Designing a minibinder against a Streptomyces RidA family protein

The target was a RidA family protein from an unclassified Streptomyces, and the sequence used may represent just one domain of it. The binding site lay on a helical surface and the loops around it.

Target sequence: MTAEITRINPDQLHPTPGYHHITVVEAGRTAFLAGQCPLDRSGALVGHGDLDAQIDQVAANALAALSTVGAQPDQVVRSVIYVVSRDAAILGAAWQRLTHSAIGPAFTTASTLLGIAQLGFPGQLIEGDLTAALPT

Starting binder, 84 residues: GWDVLALQVRRGDELFNATGTATRIDDDLWRLDLTRPDGEPAEAEARIDADALKRDAAVAEVTITLDGEELTAQIALVRSEDDD

The predicted pose of the binder on its target:
Amino acid sequence: MTAEITRINPDQLHPTPGYHHITVVEAGRTAFLAGQCPLDRSGALVGHGDLDAQIDQVAANALAALSTVGAQPDQVVRSVIYVVSRDAAILGAAWQRLTHSAIGPAFTTASTLLGIAQLGFPGQLIEGDLTAALPT
Amino acid sequence: GWDVLALQVRRGDELFNATGTATRIDDDLWRLDLTRPDGEPAEAEARIDADALKRDAAVAEVTITLDGEELTAQIALVRSEDDD
């Protein structure tokens, strides 16, 4: 029933903090989620000026999107996390909060973490871009 | 109140999905009034730590009782706008 997903960290590459260098997906359907933003159902920003509140809202929205297509977090096969910050410590804290959350399995896949200057919604500090593998 | 944006639990080979509302019964005990993707209603009880709900949104792994079976579930909760 579950799509076959293989996660690989080759010995010749650096050890990773929770993610894998390579994720291989067998044939099946692929769900490309739009970037999940810290907006409520009405489109209003949740947690203005509060990165942790925005992370929590993005995680809730991500689980809802995954659930809509019948995917669990461990079926995520690619993640990109964008954080509005120039501070590596803030990026690391955001990563830790996501990886220690109930959707933490979504970040064991091939992943990228970026600090950026601006996201699309006013006051937005974080966005999660996820791709999930679904069974045939 | 609280809305259930998503509830996911694996039951054997099946993934149970639902949305709905959460209502506090006692301490950390909550009733979930759920709607399946096909519109079919379901009810569950969940144990949700108060610390998980200190913000307006939470994603948690919780223990639920669904159809008399105790299961581990992932739940996304957001504070309801109408219940401030």

A structure prediction model supplied every structure and binding outcome described here, and none was measured. A script chose the edits, and each trial was built on and compared with the incumbent, the best design up to that point. Target residues are always labelled as such; all others belong to the binder.

1. V59R changed a strand 5 valine that rested against target A59, A60 and A102. The variant was expected to be a much weaker binder and was dropped. The model could not place it reliably on the target, probably because a long, charged side chain suited neither the space nor the chemistry of this alanine-lined patch.

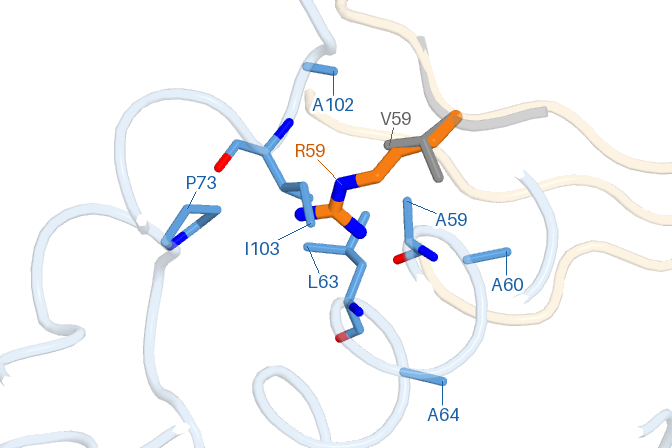
V59R overlaid on the incumbent's pose near target A59, A60 and A102, with the old side chain gray, the new one orange and target residues blue. In every panel, a dashed line is a polar contact in that particular model; some don't hold up in repeat predictions, and the text doesn't count them.

2. L5K/Q8D/E61K/I75M altered both sides of the site. On strand 1, L5 lay against target A60 and A64, while Q8 touched target L63, S67 and Q72 and hydrogen-bonded to target S67 and the backbone of target A71. E61 only grazed target A102, and I75 target L63. The set was expected to hurt badly and was discarded. No dependable complex emerged. Charges at positions 5 and 8 were plausible culprits, though neither was tested alone.

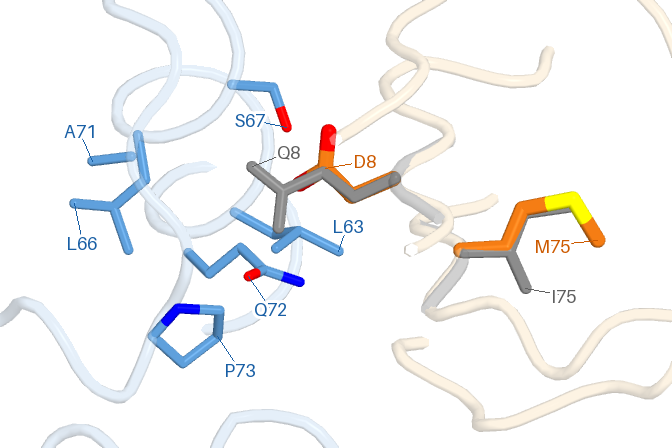
Q8D and I75M overlaid on the incumbent's pose near target L63, S67, A71 and Q72.

3. In D3V/R10I/R55E/E61D, D3 and E61 had only brushed target R41 and A102, respectively, and R10 had hydrogen-bonded to target Q72. R55, in a loop, formed salt bridges with target D50 and D56 but also sat near the positive target R97. A far weaker binder was expected, so the incumbent stayed. The pose became uncertain. Isoleucine could not replace the R10 hydrogen bond, and glutamate would have faced two acids; either may have contributed.

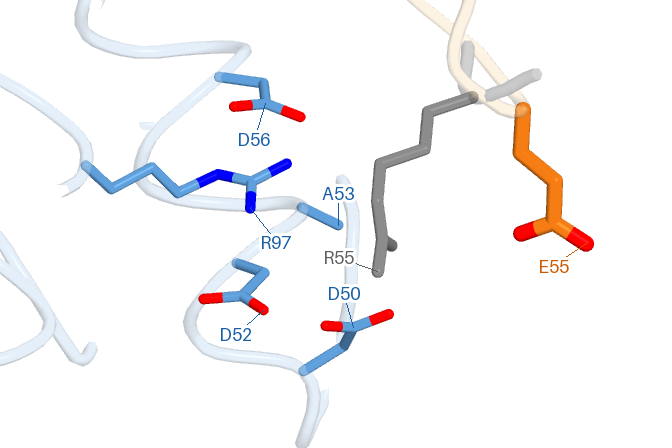
R55E overlaid on the incumbent's pose near target D50, D56 and R97.

4. L5M/Q8Y/L15Q/A58K replaced L5, which covered target A60 and A64, and Q8, with its hydrogen bonds to target S67 and A71. L15 on strand 2 lay against target G70 and Q72, and A58 just reached target A60. These edits were expected to hurt severely, and none was kept. Without a trustworthy pose the cause stayed open, although tyrosine may have been too bulky to take over the glutamine's bonds.

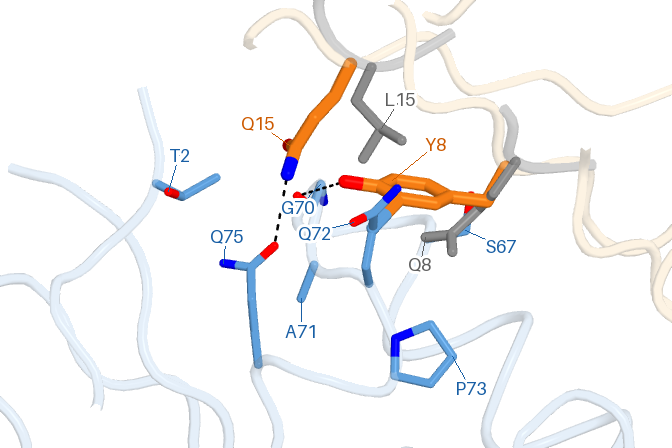
Q8Y and L15Q near target S67, G70, A71 and Q72.

5. V59L lengthened the side chain facing target A59, A60 and A102 while keeping it nonpolar. The leucine version was expected to be a weaker binder, and valine stayed. The drop was smaller than with arginine, but the placement was again unreliable. Hydrophobicity alone was apparently not enough: the position seemed to need valine's compact shape.

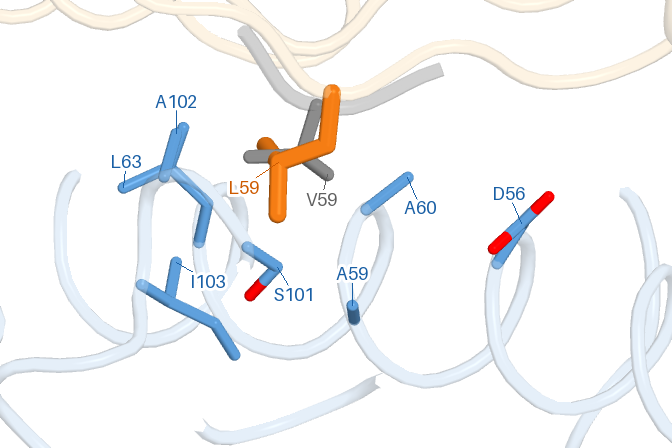
V59L near target A59, A60, L63 and A102.

6. N17L replaced a strand 2 asparagine that hydrogen-bonded to the backbone of target S67. The edit was expected to help, and the variant became the incumbent. L17 packed against target S67, while Q8 stopped packing there but kept its hydrogen bonds. A bond at the rim competes with water and may be worth little, so nonpolar cover could have been the better trade. Leucine also suits a strand better than asparagine does.

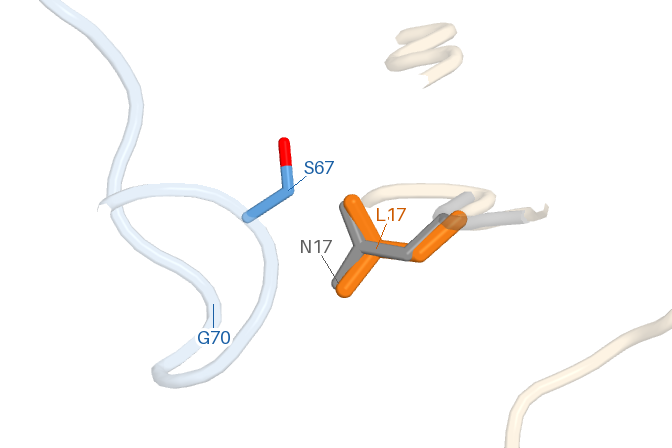
N17L beside target S67 and G70.

7. E43V changed a strand 4 glutamate that had no lasting contact with the target. Binding was expected to stay about the same, and the edit was not adopted. Valine made no steady contact either, which probably explained the indifference.

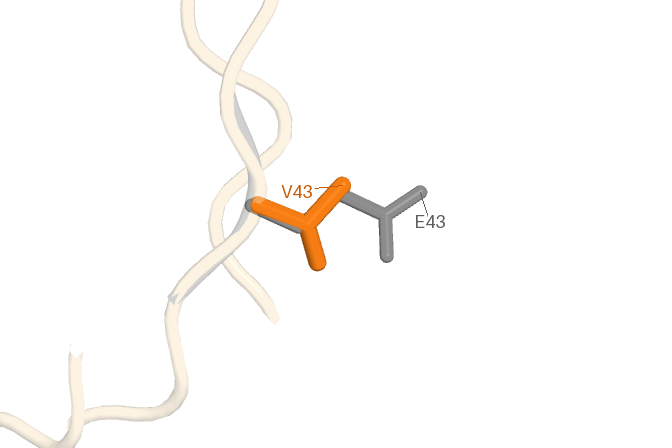
E43V, with no target residue close enough to draw.

8. Q8S/Q74I replaced two glutamines. Q8 touched target L63 and Q72 and bonded to target S67 and A71, while Q74 on strand 6 lay against target P73 and hydrogen-bonded to the backbone of target A102. The pair was expected to make little difference and was left behind. S8 traded the old contacts for a hydrogen bond to target Q72, and I74 packed against target L63 and P73. Both edits may have been harmless, or a gain at one may have hidden a loss at the other.

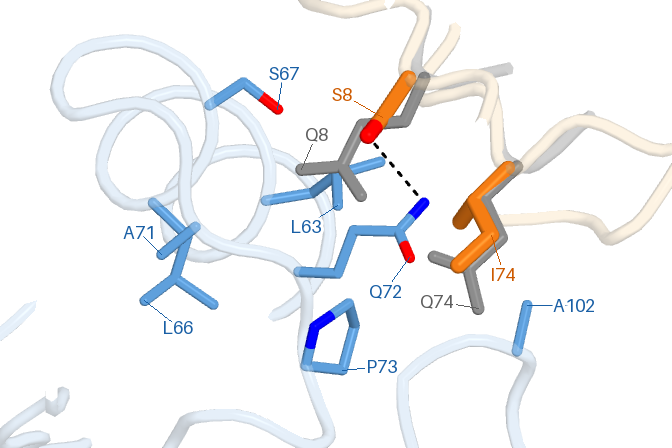
Q8S and Q74I near target L63, S67, Q72, P73 and A102.

9. Q74L/E81W changed the glutamine that met target P73 and A102, along with a loop glutamate close to the like-charged target D40. This variant was expected to be a stronger binder and took over as incumbent. L74 nestled against target L63, P73 and A102, and V59 now also reached target I103. W81 made no steady contact. Fuller nonpolar packing and relief from charge repulsion were both reasonable explanations, and the trial could not separate them.

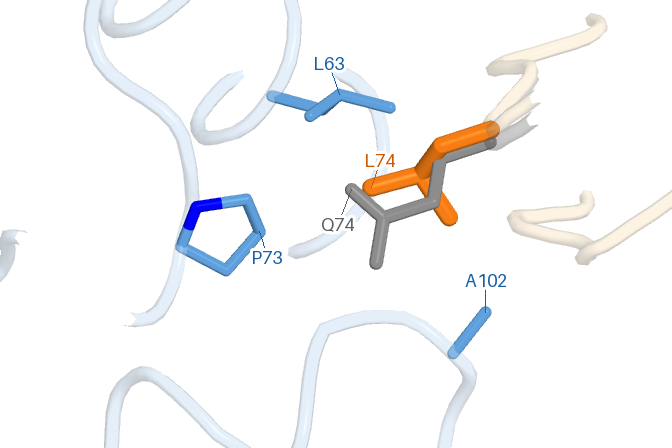
Q74L among target L63, P73 and A102.

10. E43V/E45T removed two strand 4 charges, neither in regular contact with the target. No real change in binding was expected, and the incumbent stood. The new residues also stayed clear of the target, suggesting that this part of the strand mattered little to the interface.

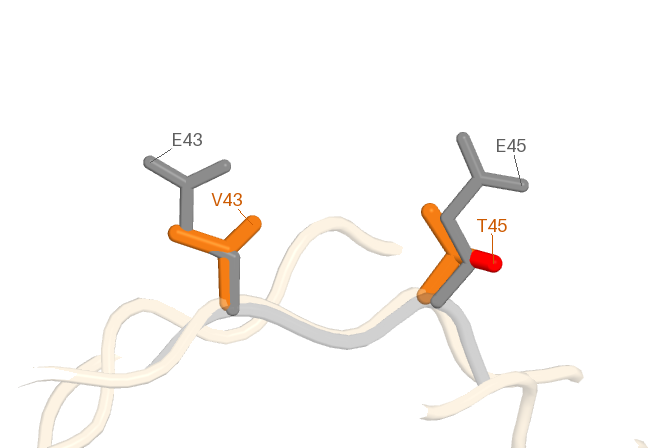
E43V and E45T, with no target residue near enough to show.

11. W30S/E43V/A52V/D56V edited strand 3, strand 4, helix 1 and a loop, respectively, all at residues without steady target contacts. Together the edits were expected to help, and all were carried forward. Only V56 found a partner, target V46. Elsewhere, V59 gained contact with target L63 and L5 lost target A64. D56V offered a plausible explanation, adding nonpolar contact and removing an acid near an acidic part of the target, but it was never isolated.

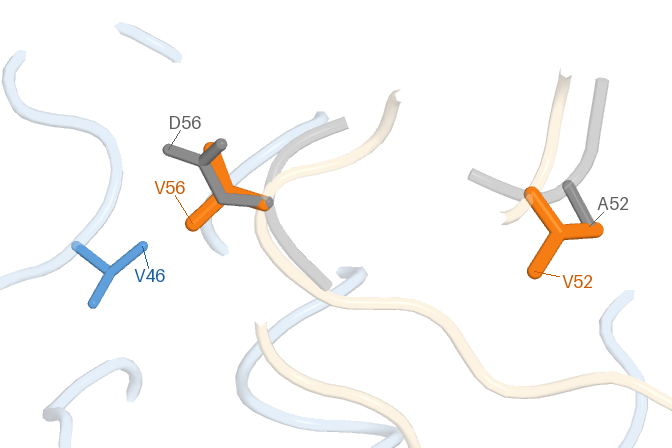
D56V and A52V, with target V46.

12. L74F put an aromatic ring in place of the leucine that then packed against target P73 and A102. Phenylalanine was expected to hurt, so leucine was retained. F74 only skimmed target L63 and A102 and lost target P73, although L17 regained contact with target S67, which had loosened by then. The rigid ring probably could not settle where leucine had.

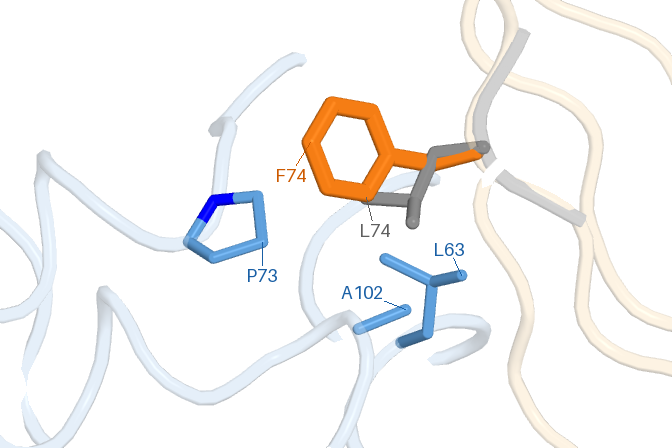
L74F near target L63, P73 and A102.

13. A6Q/L17V/R55E/E61A included a strand 1 alanine tucked against target L63 and A64. L17 lightly touched target S67 and G70, and E61 target A102. R55 remained near target R97 but no longer showed its salt bridges. The result was expected to be a much weaker binder and was set aside. It had no convincing pose. Glutamine may have crowded the helix at position 6, though the other edits could have shared the blame.

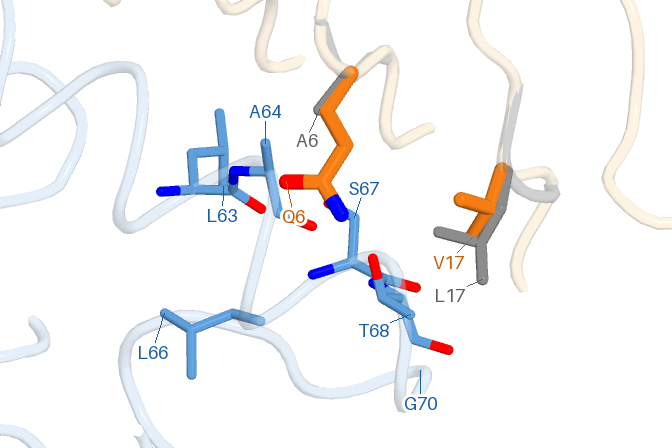
A6Q and L17V overlaid on the incumbent's pose near target L63, A64, S67 and G70.

14. Q8Y/G12D/P37R/I48L combined a change to the glutamine bonded to target S67 and A71 with changes to loop residues that had no steady target contact. The combination was expected to hurt greatly and was not kept. The model found no secure placement. Q8Y had also appeared in trial 4, which strengthened the suspicion against it, but replacing a loop glycine or proline can disturb the binder's own fold.

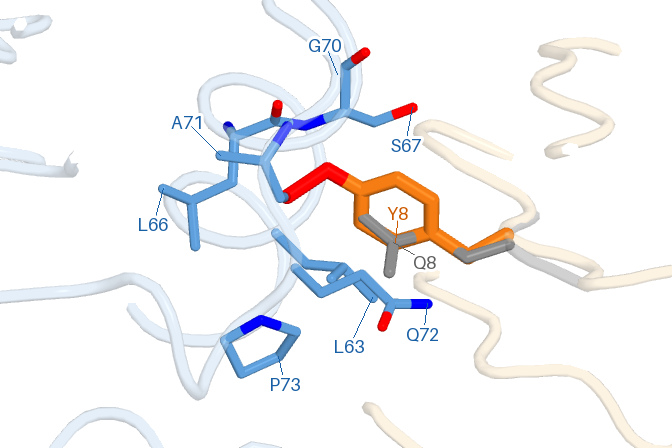
Q8Y near target L63, S67, A71 and Q72.

15. A6W/V56A enlarged the residue against target L63 and A64 and shortened the one against target V46. Much weaker binding was expected, and the incumbent remained. The complex was too uncertain for its contacts to be read. Tryptophan likely could not fit where alanine had, and trimming V56 may have added to the loss.

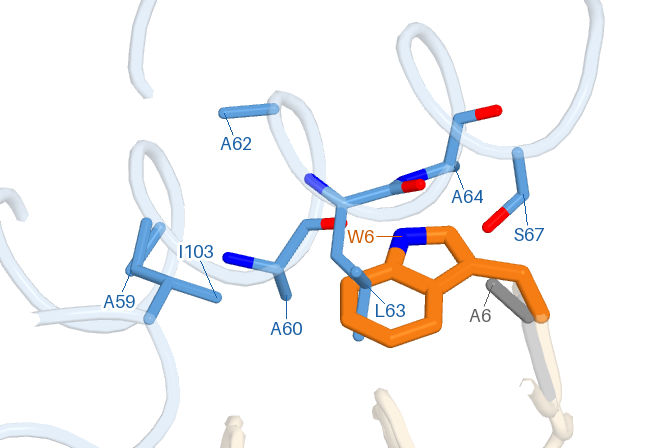
A6W overlaid on the incumbent's pose near target A60, L63 and A64.

16. A76Y changed a strand 6 alanine that sat against target A60 and L63. On its own, this edit was expected to hurt heavily, and it was rejected. No reliable pose survived. The binder's sheet seemed to lie so close to the target helix here that a large ring would have pushed them apart.

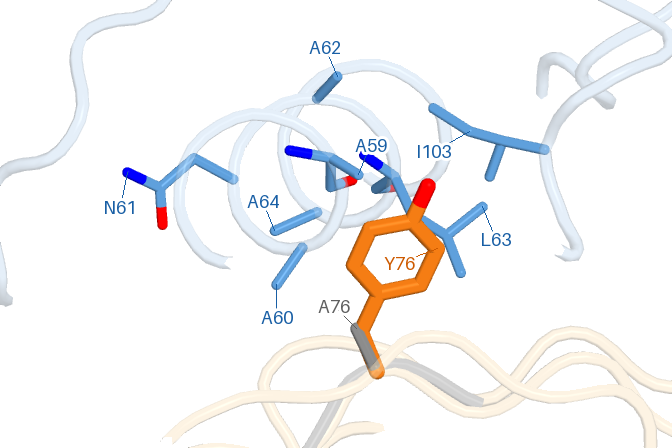
A76Y overlaid on the incumbent's pose near target A59, A60 and L63.

17. A6D/L15N/V59S/V78I made several nonpolar contacts polar. A6 met target L63 and A64, L15 met target Q72, and V59 was surrounded by target A59, A60, L63, A102 and I103; V78 only brushed target Q57. The variant was expected to be a far weaker binder and went no further. Its position on the target was unresolved. Burying an aspartate and losing valine's packing would both be costly, but their shares were unknown.

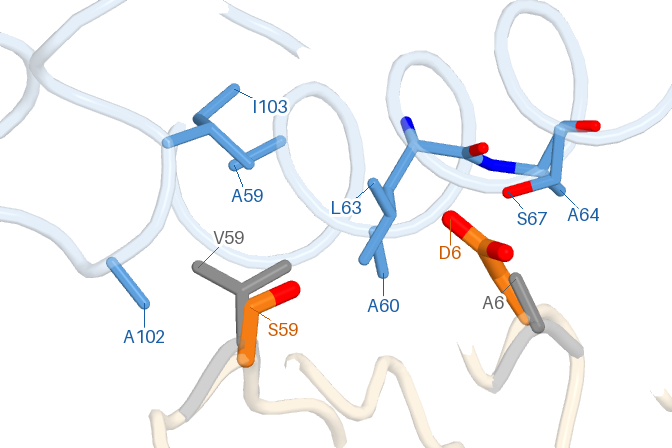
V59S and A6D overlaid on the incumbent's pose near target A60, L63, A64 and I103.

18. L15N, alone this time, replaced the leucine lying against target Q72. It was expected to hurt, and L15 stayed. The shorter, polar asparagine made only glancing contact with target G70 and Q72, suggesting that leucine's cover of this loop was useful. The milder loss implied that L15N did not account for all of trial 17.

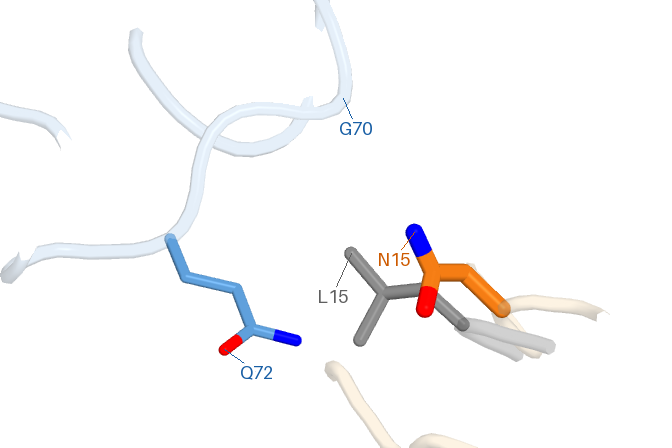
L15N beside target G70 and Q72.

19. R55D/A57R changed the arginine near target R97 and a strand 5 alanine resting on target Q57. The pair was expected to give a much weaker binder and was not adopted. D55 had no steady partner, whereas R57 touched target V46, D56 and Q57 and hydrogen-bonded to the last. L17 firmed up against target S67, but V56 lost target V46, and V59 lost target L63 and I103. Arginine may have bought its contacts by displacing more valuable ones, although R55D could also have contributed.

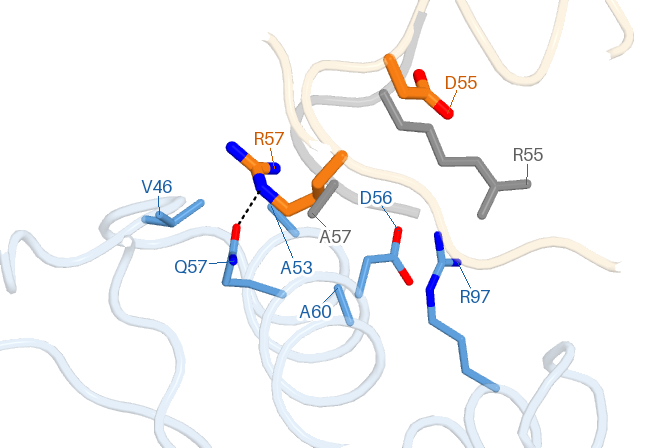
A57R and R55D near target V46, D56, Q57 and R97.

The best design overall came from trial 11 and carried N17L/W30S/E43V/A52V/D56V/Q74L/E81W. It was expected to be a much stronger binder than the starting design, and its interface was modelled with confidence.

Final binder: GWDVLALQVRRGDELFLATGTATRIDDDLSRLDLTRPDGEPAVAEARIDADVLKRVAAVAEVTITLDGEELTALIALVRSWDDD

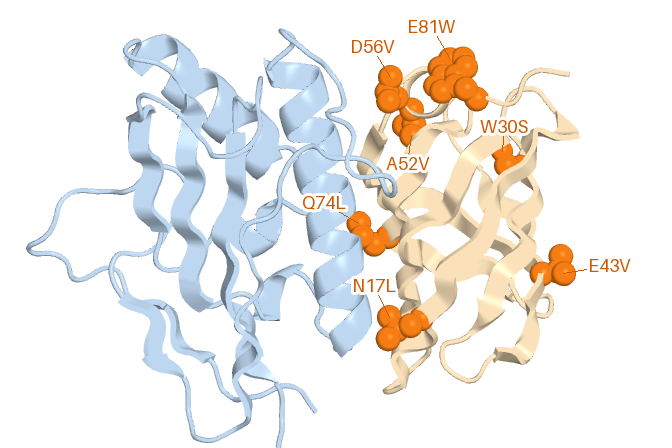
The whole final complex, with the target pale blue, the binder pale orange and side chains that differ from the start as orange spheres.

The predictions favored a close-fitting, nonpolar sheet laid over target A59, A60, L63 and A64. V59 carried the center, reaching target A102 and I103, and did better than leucine or arginine. Small residues suited positions 6, 57 and 76, with the cleanest evidence at A76. L5 added cover over target A60, though it was never edited alone.

Around that center, the predictions favored aliphatic side chains: L74 against target P73 and A102, L15 against target Q72, L17 near target S67 and, less certainly, V56 against target V46. Q8 and R10 supplied hydrogen bonds to the target's S67 to Q72 stretch, and serine appeared tolerable at position 8 alongside Q74I. The changes to avoid were bulk or charge in the tight center, aromatic rings at positions 74, 76 and probably 6 and 8, and asparagine at position 15. An acid at position 55 also appeared only in variants expected to be much weaker, though always alongside other edits.